Client: Which surface of the target does this minibinder cover? The target is a response regulator receiver protein from Verrucomicrobiota, with this sequence: MKILVIEDDPTSLKLASEVLHAGGHVVMLATSADQAILSIKAVKPDVILLDLRLPGIQGAGVARQCREGTETHDIPIIAVTAFSDDYGKEQAMKAGCDAYIVKPINTRTLLRQIEEVVAAKARQTQTGS

The starting binder has 88 residues: QFFRSYRYSPLQRRIFSRVEPLAKRLGEEFIEAAQQAFDRFFDFLREQGVNPADLTSEQVREKVREILRRGSESTAQIIQYGLDEIDQ

Structure prediction before any mutation:
Amino acid sequence: MKILVIEDDPTSLKLASEVLHAGGHVVMLATSADQAILSIKAVKPDVILLDLRLPGIQGAGVARQCREGTETHDIPIIAVTAFSDDYGKEQAMKAGCDAYIVKPINTRTLLRQIEEVVAAKARQTQTGS
Amino acid sequence: QFFRSYRYSPLQRRIFSRVEPLAKRLGEEFIEAAQQAFDRFFDFLREQGVNPADLTSEQVREKVREILRRGSESTAQIIQYGLDEIDQ
């Protein structure tokens, strides 16, 4: 799969990239919302890992813009956040994310979590709802 | 040497040994970040009066979540990666 990782921390980005690449995926990297939007326009990813805590331009803006685009509205988006429950999931879903992962990312389960979200989203799109 | 062995318990050395191959593949900047993450994490434990030699991997994971909540995200992610590699 083509996986876009949107994360402003270079260390976290490199770590996630290595785990996903080792899983046999093509990894696209963005360190800002603006870079992410340009990348999505250039090459449509199969799934987006989105850190909602992007400075300046909120990560929610990326998700919202994807949902408003005719070619991007069905891209699976997984929110990644340091916050464990309460608000974080609710804010992710309001922004248009399909799923939510709490940091620190569990590298043993990350690939399976991504595959499950992509499969679930594909079933929704297939049924036309 | 990437790790200073005289300061480290067996668990710490195992975590380092799993992180080291990744750090070498990712280059000098990541090597420095990993060393800083390790120093920061185990200084954090020491400041709490915790002897790292007394901790299980599960107890270390709890401390990882604690330092993450305090804002040390890169540190938490790097230590977590090492723990995950041990469990594989």

Consultant: It covers a helix face, from target T11 to V19, and a neighbouring loop, from target K103 to R108. The binder's fourth helix spans both, while its first two helices meet the target helix and its third meets the loop. Every structure and binding outcome here is predicted rather than measured.

Client: Does binding rise after the binder edits E73S and Q80L?

Consultant: No, it is predicted to fall sharply. Both sit in the fourth helix, where E73 forms salt bridges with target R53 and K103, and Q80 rests against target P104. The variant has no reliable placement on the target. Serine cannot make those bridges, a plausible cost, though Q80L may contribute. The start remains the working design.

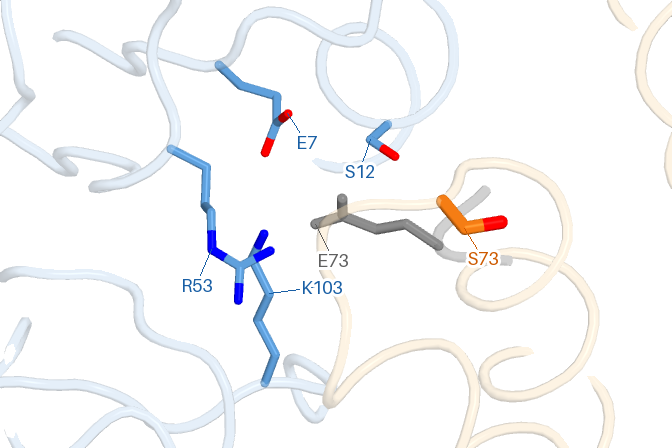
Binder edit E73S, with the old side chain gray, the new one orange, and target E7, S12, R53 and K103 blue. These views use one predicted model apiece and draw its polar contacts as dashes; some don't hold up in repeat predictions, and the text doesn't count them.

Client: Does the Q80A, D84I variant bind less well than the working design?

Consultant: Yes, less well by prediction, so it is set aside. Binder D84, late in the fourth helix, hydrogen-bonds to the side chain and backbone of target T107. Isoleucine's side chain can do neither, and alanine offers target P104 less surface than Q80. Either loss could matter, but the new arrangement is uncertain.

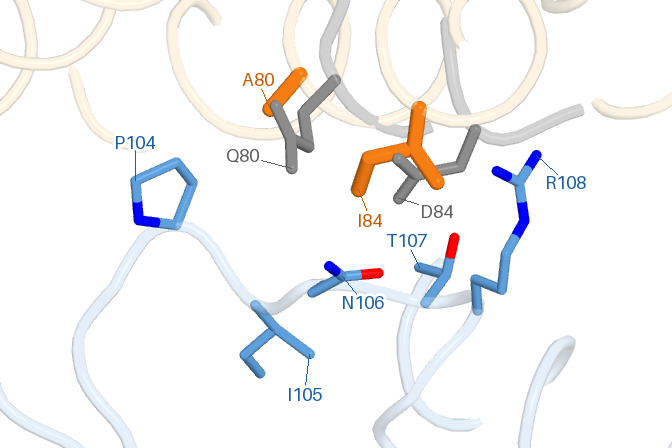
D84I and Q80A beside the target stretch from P104 to R108.

Client: Are L68T, D87G and Q88M together an upgrade?

Consultant: No, they are a predicted sideways move, and are not kept. In the third helix, threonine lies against target K103 and P104 as leucine does. Glycine gives up binder D87's backbone hydrogen bond to target R108, which the binder's last residue only grazes either way. Binder Q77 gains packing against target I105, so small gains and losses may cancel.

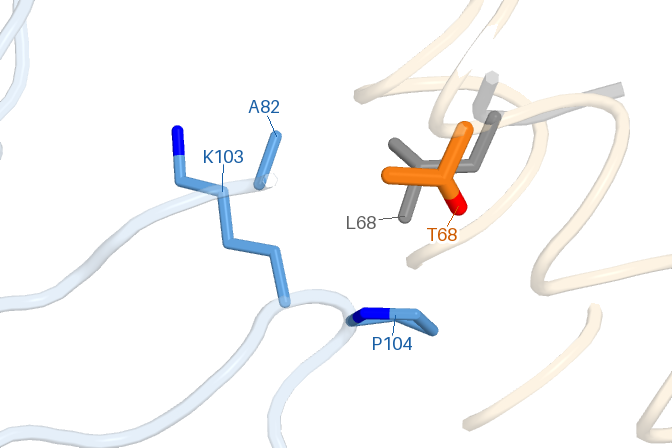
L68T with target A82, K103 and P104.

Client: Does binding rise after L22E, Y81H and D84Q?

Consultant: No, computed binding drops steeply, with no dependable bound structure. Binder L22, in the first helix, lies against target E18, which glutamate could repel. Binder Y81, in the fourth, covers hydrophobic target L15 and V19, probably a poorer setting for histidine. D84Q may also disturb the bonds to target T107.

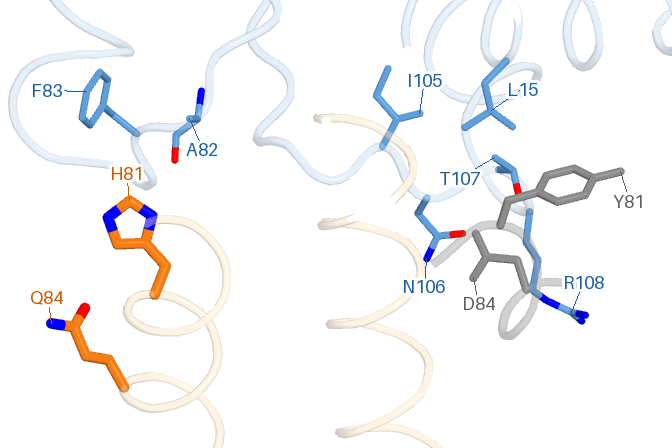
D84Q and Y81H with target L15, I105, T107 and R108.

Client: Does the E73Y, Q77W variant bind less well?

Consultant: Yes, far less well in the prediction, and its position is unresolved. Binder Q77, midway along the fourth helix, touches target P104 and hydrogen-bonds to the backbone of target I105. Tryptophan may be too bulky there, while tyrosine removes the charge that pairs with target R53 and K103.

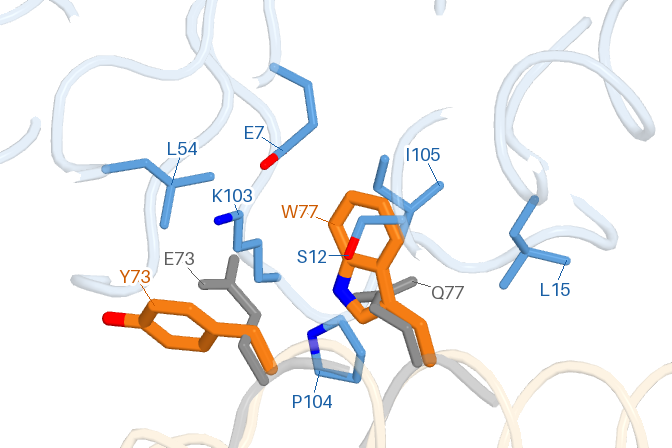
E73Y and Q77W with target E7, S12, L15, K103, P104 and I105.

Client: Is the combination R69E, E73S and T75A an upgrade?

Consultant: No, it is a large predicted downgrade, without a trustworthy placement. Binder R69 and T75, in the third and fourth helices, have no consistent target contact to lose. Suspicion again falls on losing binder E73's salt bridges, although the other edits could affect the fold.

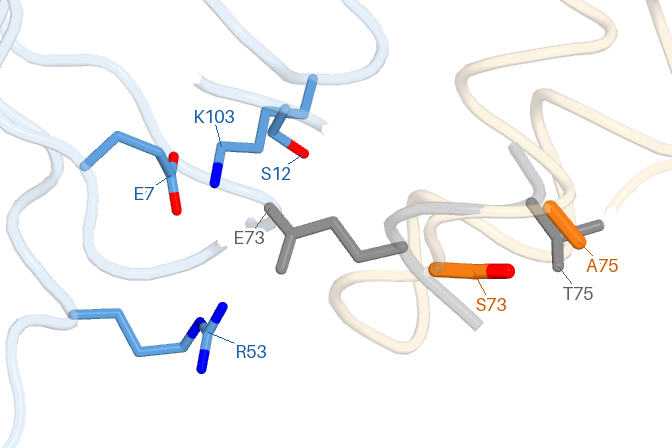
E73S and T75A with target E7, S12, R53 and K103.

Client: Tell me whether binding rises after R25D, S74A and Q77F.

Consultant: No, it is expected to fall a long way. R25D puts a negative charge where the first helix has a salt bridge to target E18. S74A removes a hydroxyl beside target T11, and Q77F removes the amide that bonds to target I105. With no clear bound structure, their effects cannot be separated.

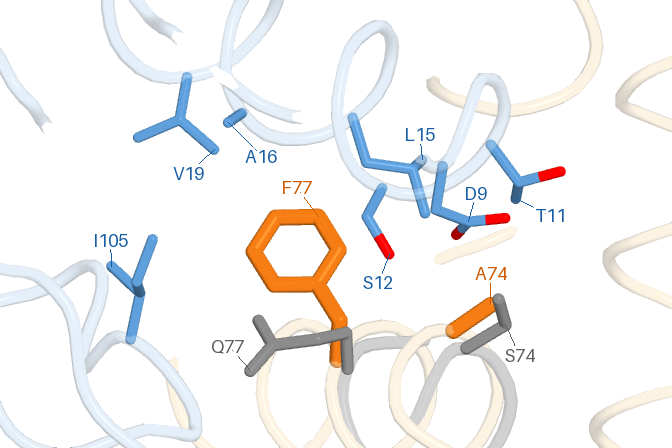
Q77F and S74A with target T11, S12, L15, A16 and I105.

Client: Does the L22Y, Q88L variant bind less well?

Consultant: Yes, modelled binding is much weaker, and no convincing complex emerges. Binder Q88 only brushes target R108, so the likelier cause is L22Y, whose larger ring may not fit where leucine meets target E18.

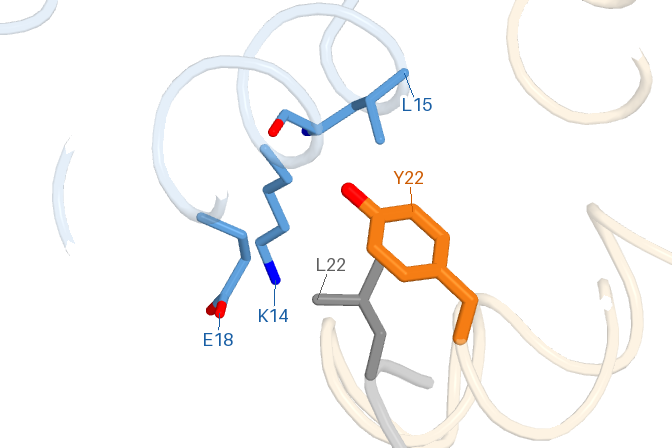
L22Y with target K14, L15 and E18.

Client: Is F30Q with Q77W an upgrade?

Consultant: No, it is a severe predicted downgrade, with uncertain new contacts. Binder F30, in the second helix, lies against target T11 and K14, and glutamine would cover their nonpolar parts less well. Tryptophan may again crowd the space by target I105, but it has a partner edit here too.

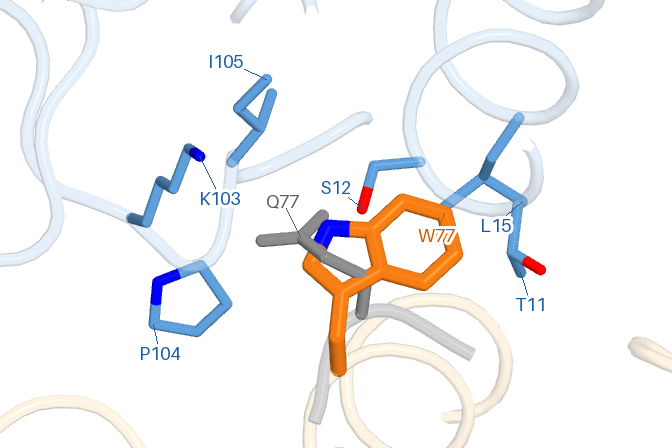
Q77W with target S12, L15, P104 and I105.

Client: Does binding rise after L22H, Q77H and Y81L?

Consultant: No, the prediction falls heavily and leaves the binder's placement in doubt. The histidines may reproduce neither leucine's fit against target E18 nor glutamine's bond to target I105. Y81L stays hydrophobic but offers less reach toward target L15 and V19. The working design is still the start.

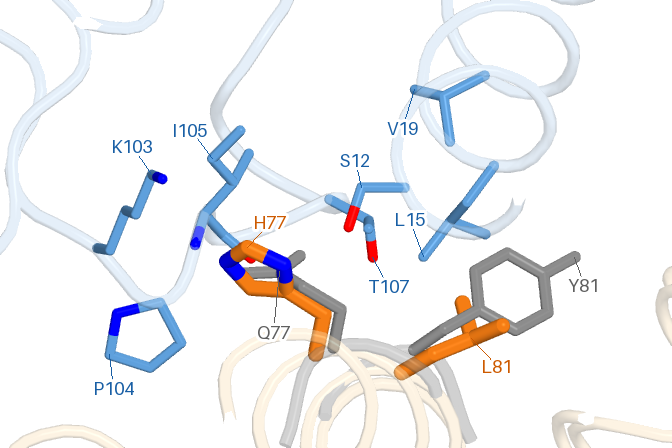
Q77H and Y81L with target L15, V19, P104 and I105.

Client: Does the Q1S, F16A variant bind less well?

Consultant: No, it is predicted to bind better, and becomes the working design. Neither the binder's first residue nor position 16, in its first helix, contacts the target consistently before or after. Binder F30 now also reaches target L15, perhaps through a shift in helix packing, but the contacts do not really explain the gain.

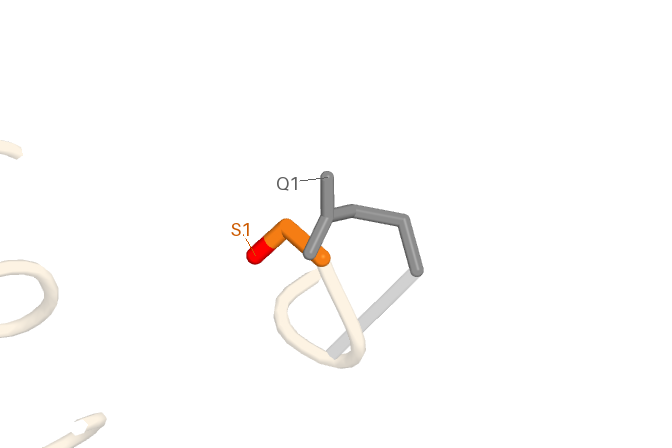
Q1S, with no target residue near enough to draw.

Client: Is F30I with Y81K an upgrade on that?

Consultant: No, it is a major computed downgrade, with no settled placement. In the working design both rings touch target L15, with F30 also against target T11 and K14, and Y81 against target V19 and T107. A smaller branched side chain and a charged one probably cover this largely nonpolar patch poorly.

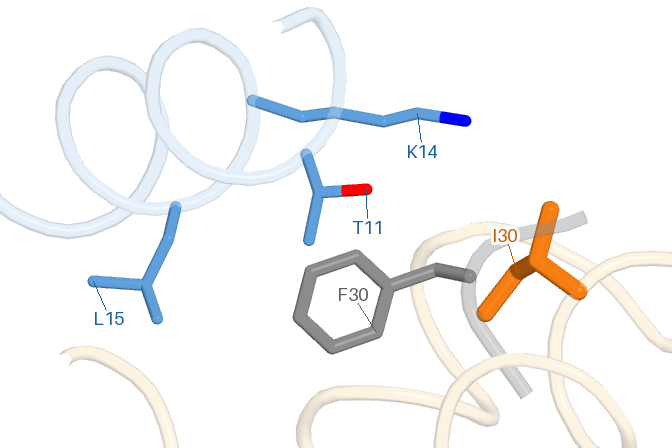
F30I with target T11, K14 and L15.

Client: Does binding rise after A33S and Q77F?

Consultant: Yes, predicted binding rises, and both edits are kept. In the second helix, serine retains alanine's contact with target T11 and adds a hydrogen bond to it. Binder Q77 touches target L15 and I105 at this stage; phenylalanine gives up its backbone bond but nestles among target S12, L15, A16, I105 and T107. Filling that mostly hydrophobic pocket plausibly repays the loss. Since Q77F also appears in the poor variant with R25D and S74A, the surrounding sequence seems to matter.

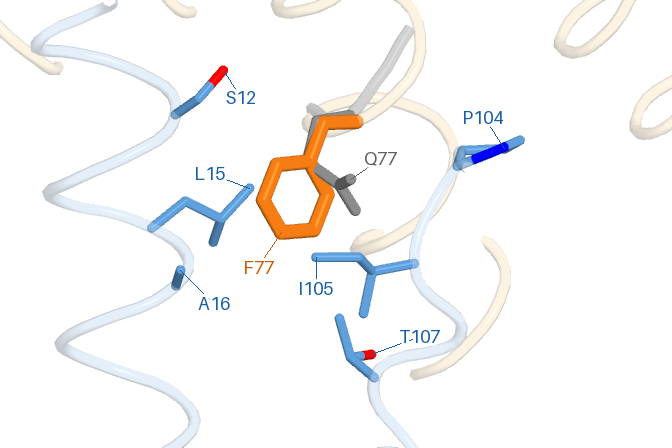
Q77F with target S12, L15, A16, I105 and T107.

Client: Does the L22I, E85N variant bind less well than this working design?

Consultant: Yes, far less well, says the prediction, which cannot place it reliably. Binder L22 now touches target L15 and E18, whereas E85, in the fourth helix, has no lasting target contact. Isoleucine branches nearer the backbone and may spoil the fit, though asparagine could also weaken its helix.

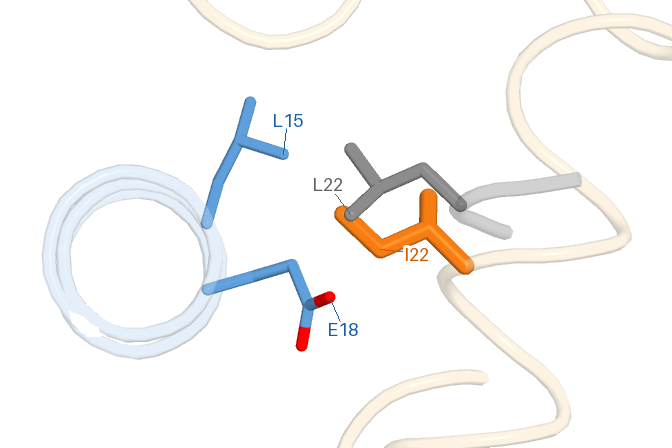
L22I with target L15 and E18.

Client: Is L22H with Q80N an upgrade?

Consultant: No, it is a steep predicted downgrade, and the bound arrangement is unclear. Histidine brings a polar ring next to target L15, while asparagine, one carbon shorter than glutamine, may fall short of target P104. Either could be responsible.

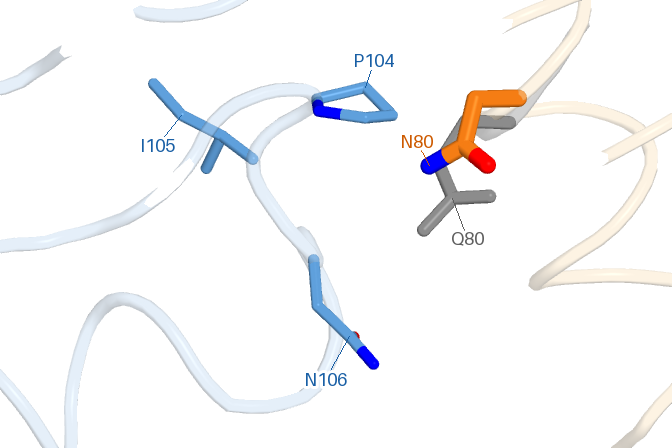
Q80N with target P104, I105 and N106.

Client: Does binding rise after E29D, L68N and D87E?

Consultant: Yes, modelled binding rises, and all three join the working design. Binder N68 stays against target K103 and P104 and adds a hydrogen bond to the K103 backbone. Binder D87 has no steady contact by now, but the longer glutamate reaches target R108 for a salt bridge. E29D, in the second helix, loses only a faint touch on target K14. Elsewhere, binder A76 meets target P104 and binder Q80 bonds to its backbone, although binder R61 nears the like-charged target R108. The new polar pairings probably help, but no edit can take sole credit.

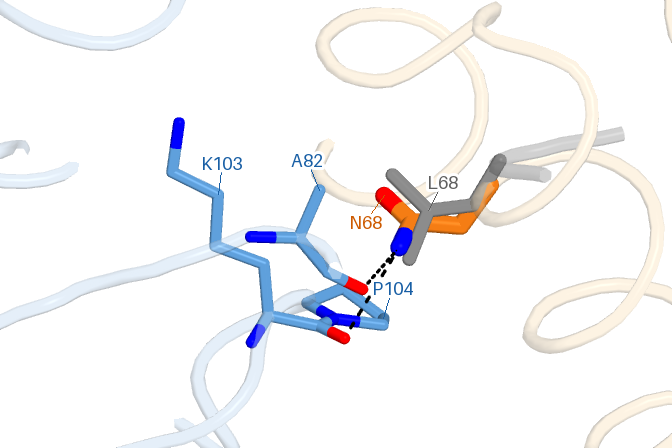
L68N with target A82, K103 and P104.

Client: Does the A76M, E87A variant bind less well?

Consultant: Yes, it is expected to bind much less well, with no credible placement. Binder A76, in the fourth helix, sits against target P104, where methionine may lack room. E87A also removes the charge that pairs with target R108.

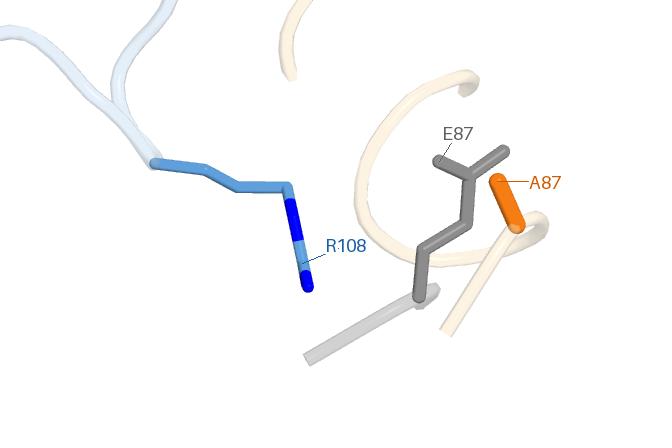
E87A with target R108.

Client: Are E32R, S72N and F77Q an upgrade?

Consultant: No, they are a large predicted downgrade. Binder positions 32, in the second helix, and 72, in a loop, make no steady target contact either way. Glutamine regains the backbone bond to target I105 and touches target L15 and P104, but loses the ring's packing against target S12, A16, I105 and T107. Binder N68's packing against target K103 and binder Q80's bond to target P104 also go. This supports a role for phenylalanine without isolating it.

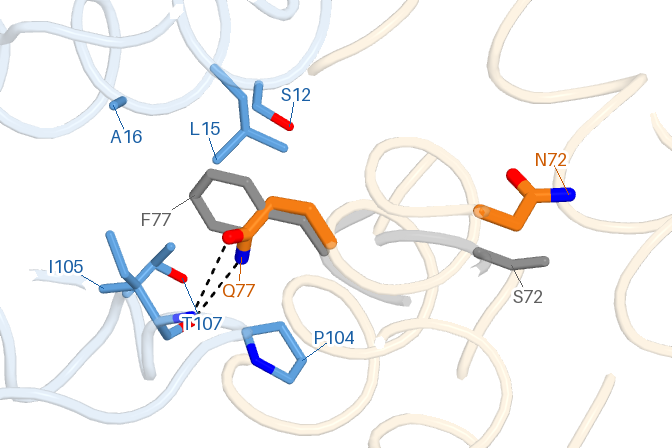
F77Q and S72N with target S12, L15, A16, P104, I105 and T107.

Client: Which design comes out best overall?

Consultant: The one carrying Q1S, F16A, E29D, A33S, L68N, Q77F and D87E. It is predicted to bind far better than the start, with a confidently modelled interface. Its sequence is: SFFRSYRYSPLQRRIASRVEPLAKRLGEDFIESAQQAFDRFFDFLREQGVNPADLTSEQVREKVREINRRGSESTAFIIQYGLDEIEQ

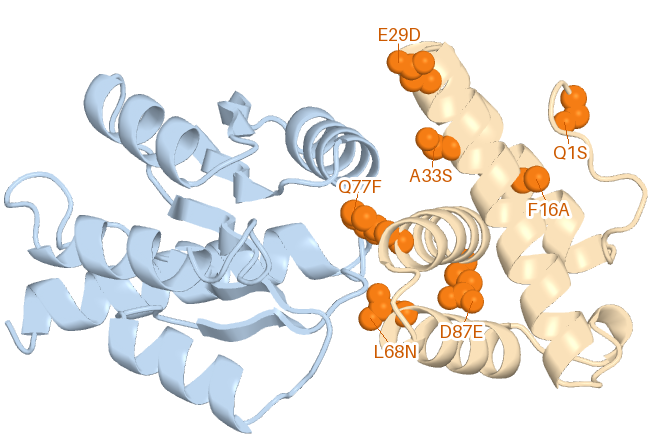
The whole final complex, with the target pale blue, the binder pale orange, and side chains that differ from the start as orange spheres.

Client: What does this target want from a binder?

Consultant: The predictions favor a fourth helix with a hydrophobic middle and acidic ends. Binder F77 fills the pocket between target L15 and I105, and binder Y81 covers target L15 and V19. At one end, binder E73 pairs with target R53 and K103; at the other, binder D84 bonds to target T107 and joins binder E87 in pairing with target R108.

Around that core, they favor binder L22 and R25 by target E18, and binder F30 and a small hydrogen-bonding S33 by target T11. Along target K103 and P104, they favor a small binder A76 and amides that reach the backbone, binder N68 and Q80.

They argue against removing those acidic groups, replacing binder L22, losing the aromatic rings, or putting tryptophan at binder position 77 or methionine at 76. Because every variant combines edits, each preference for a single position remains an inference.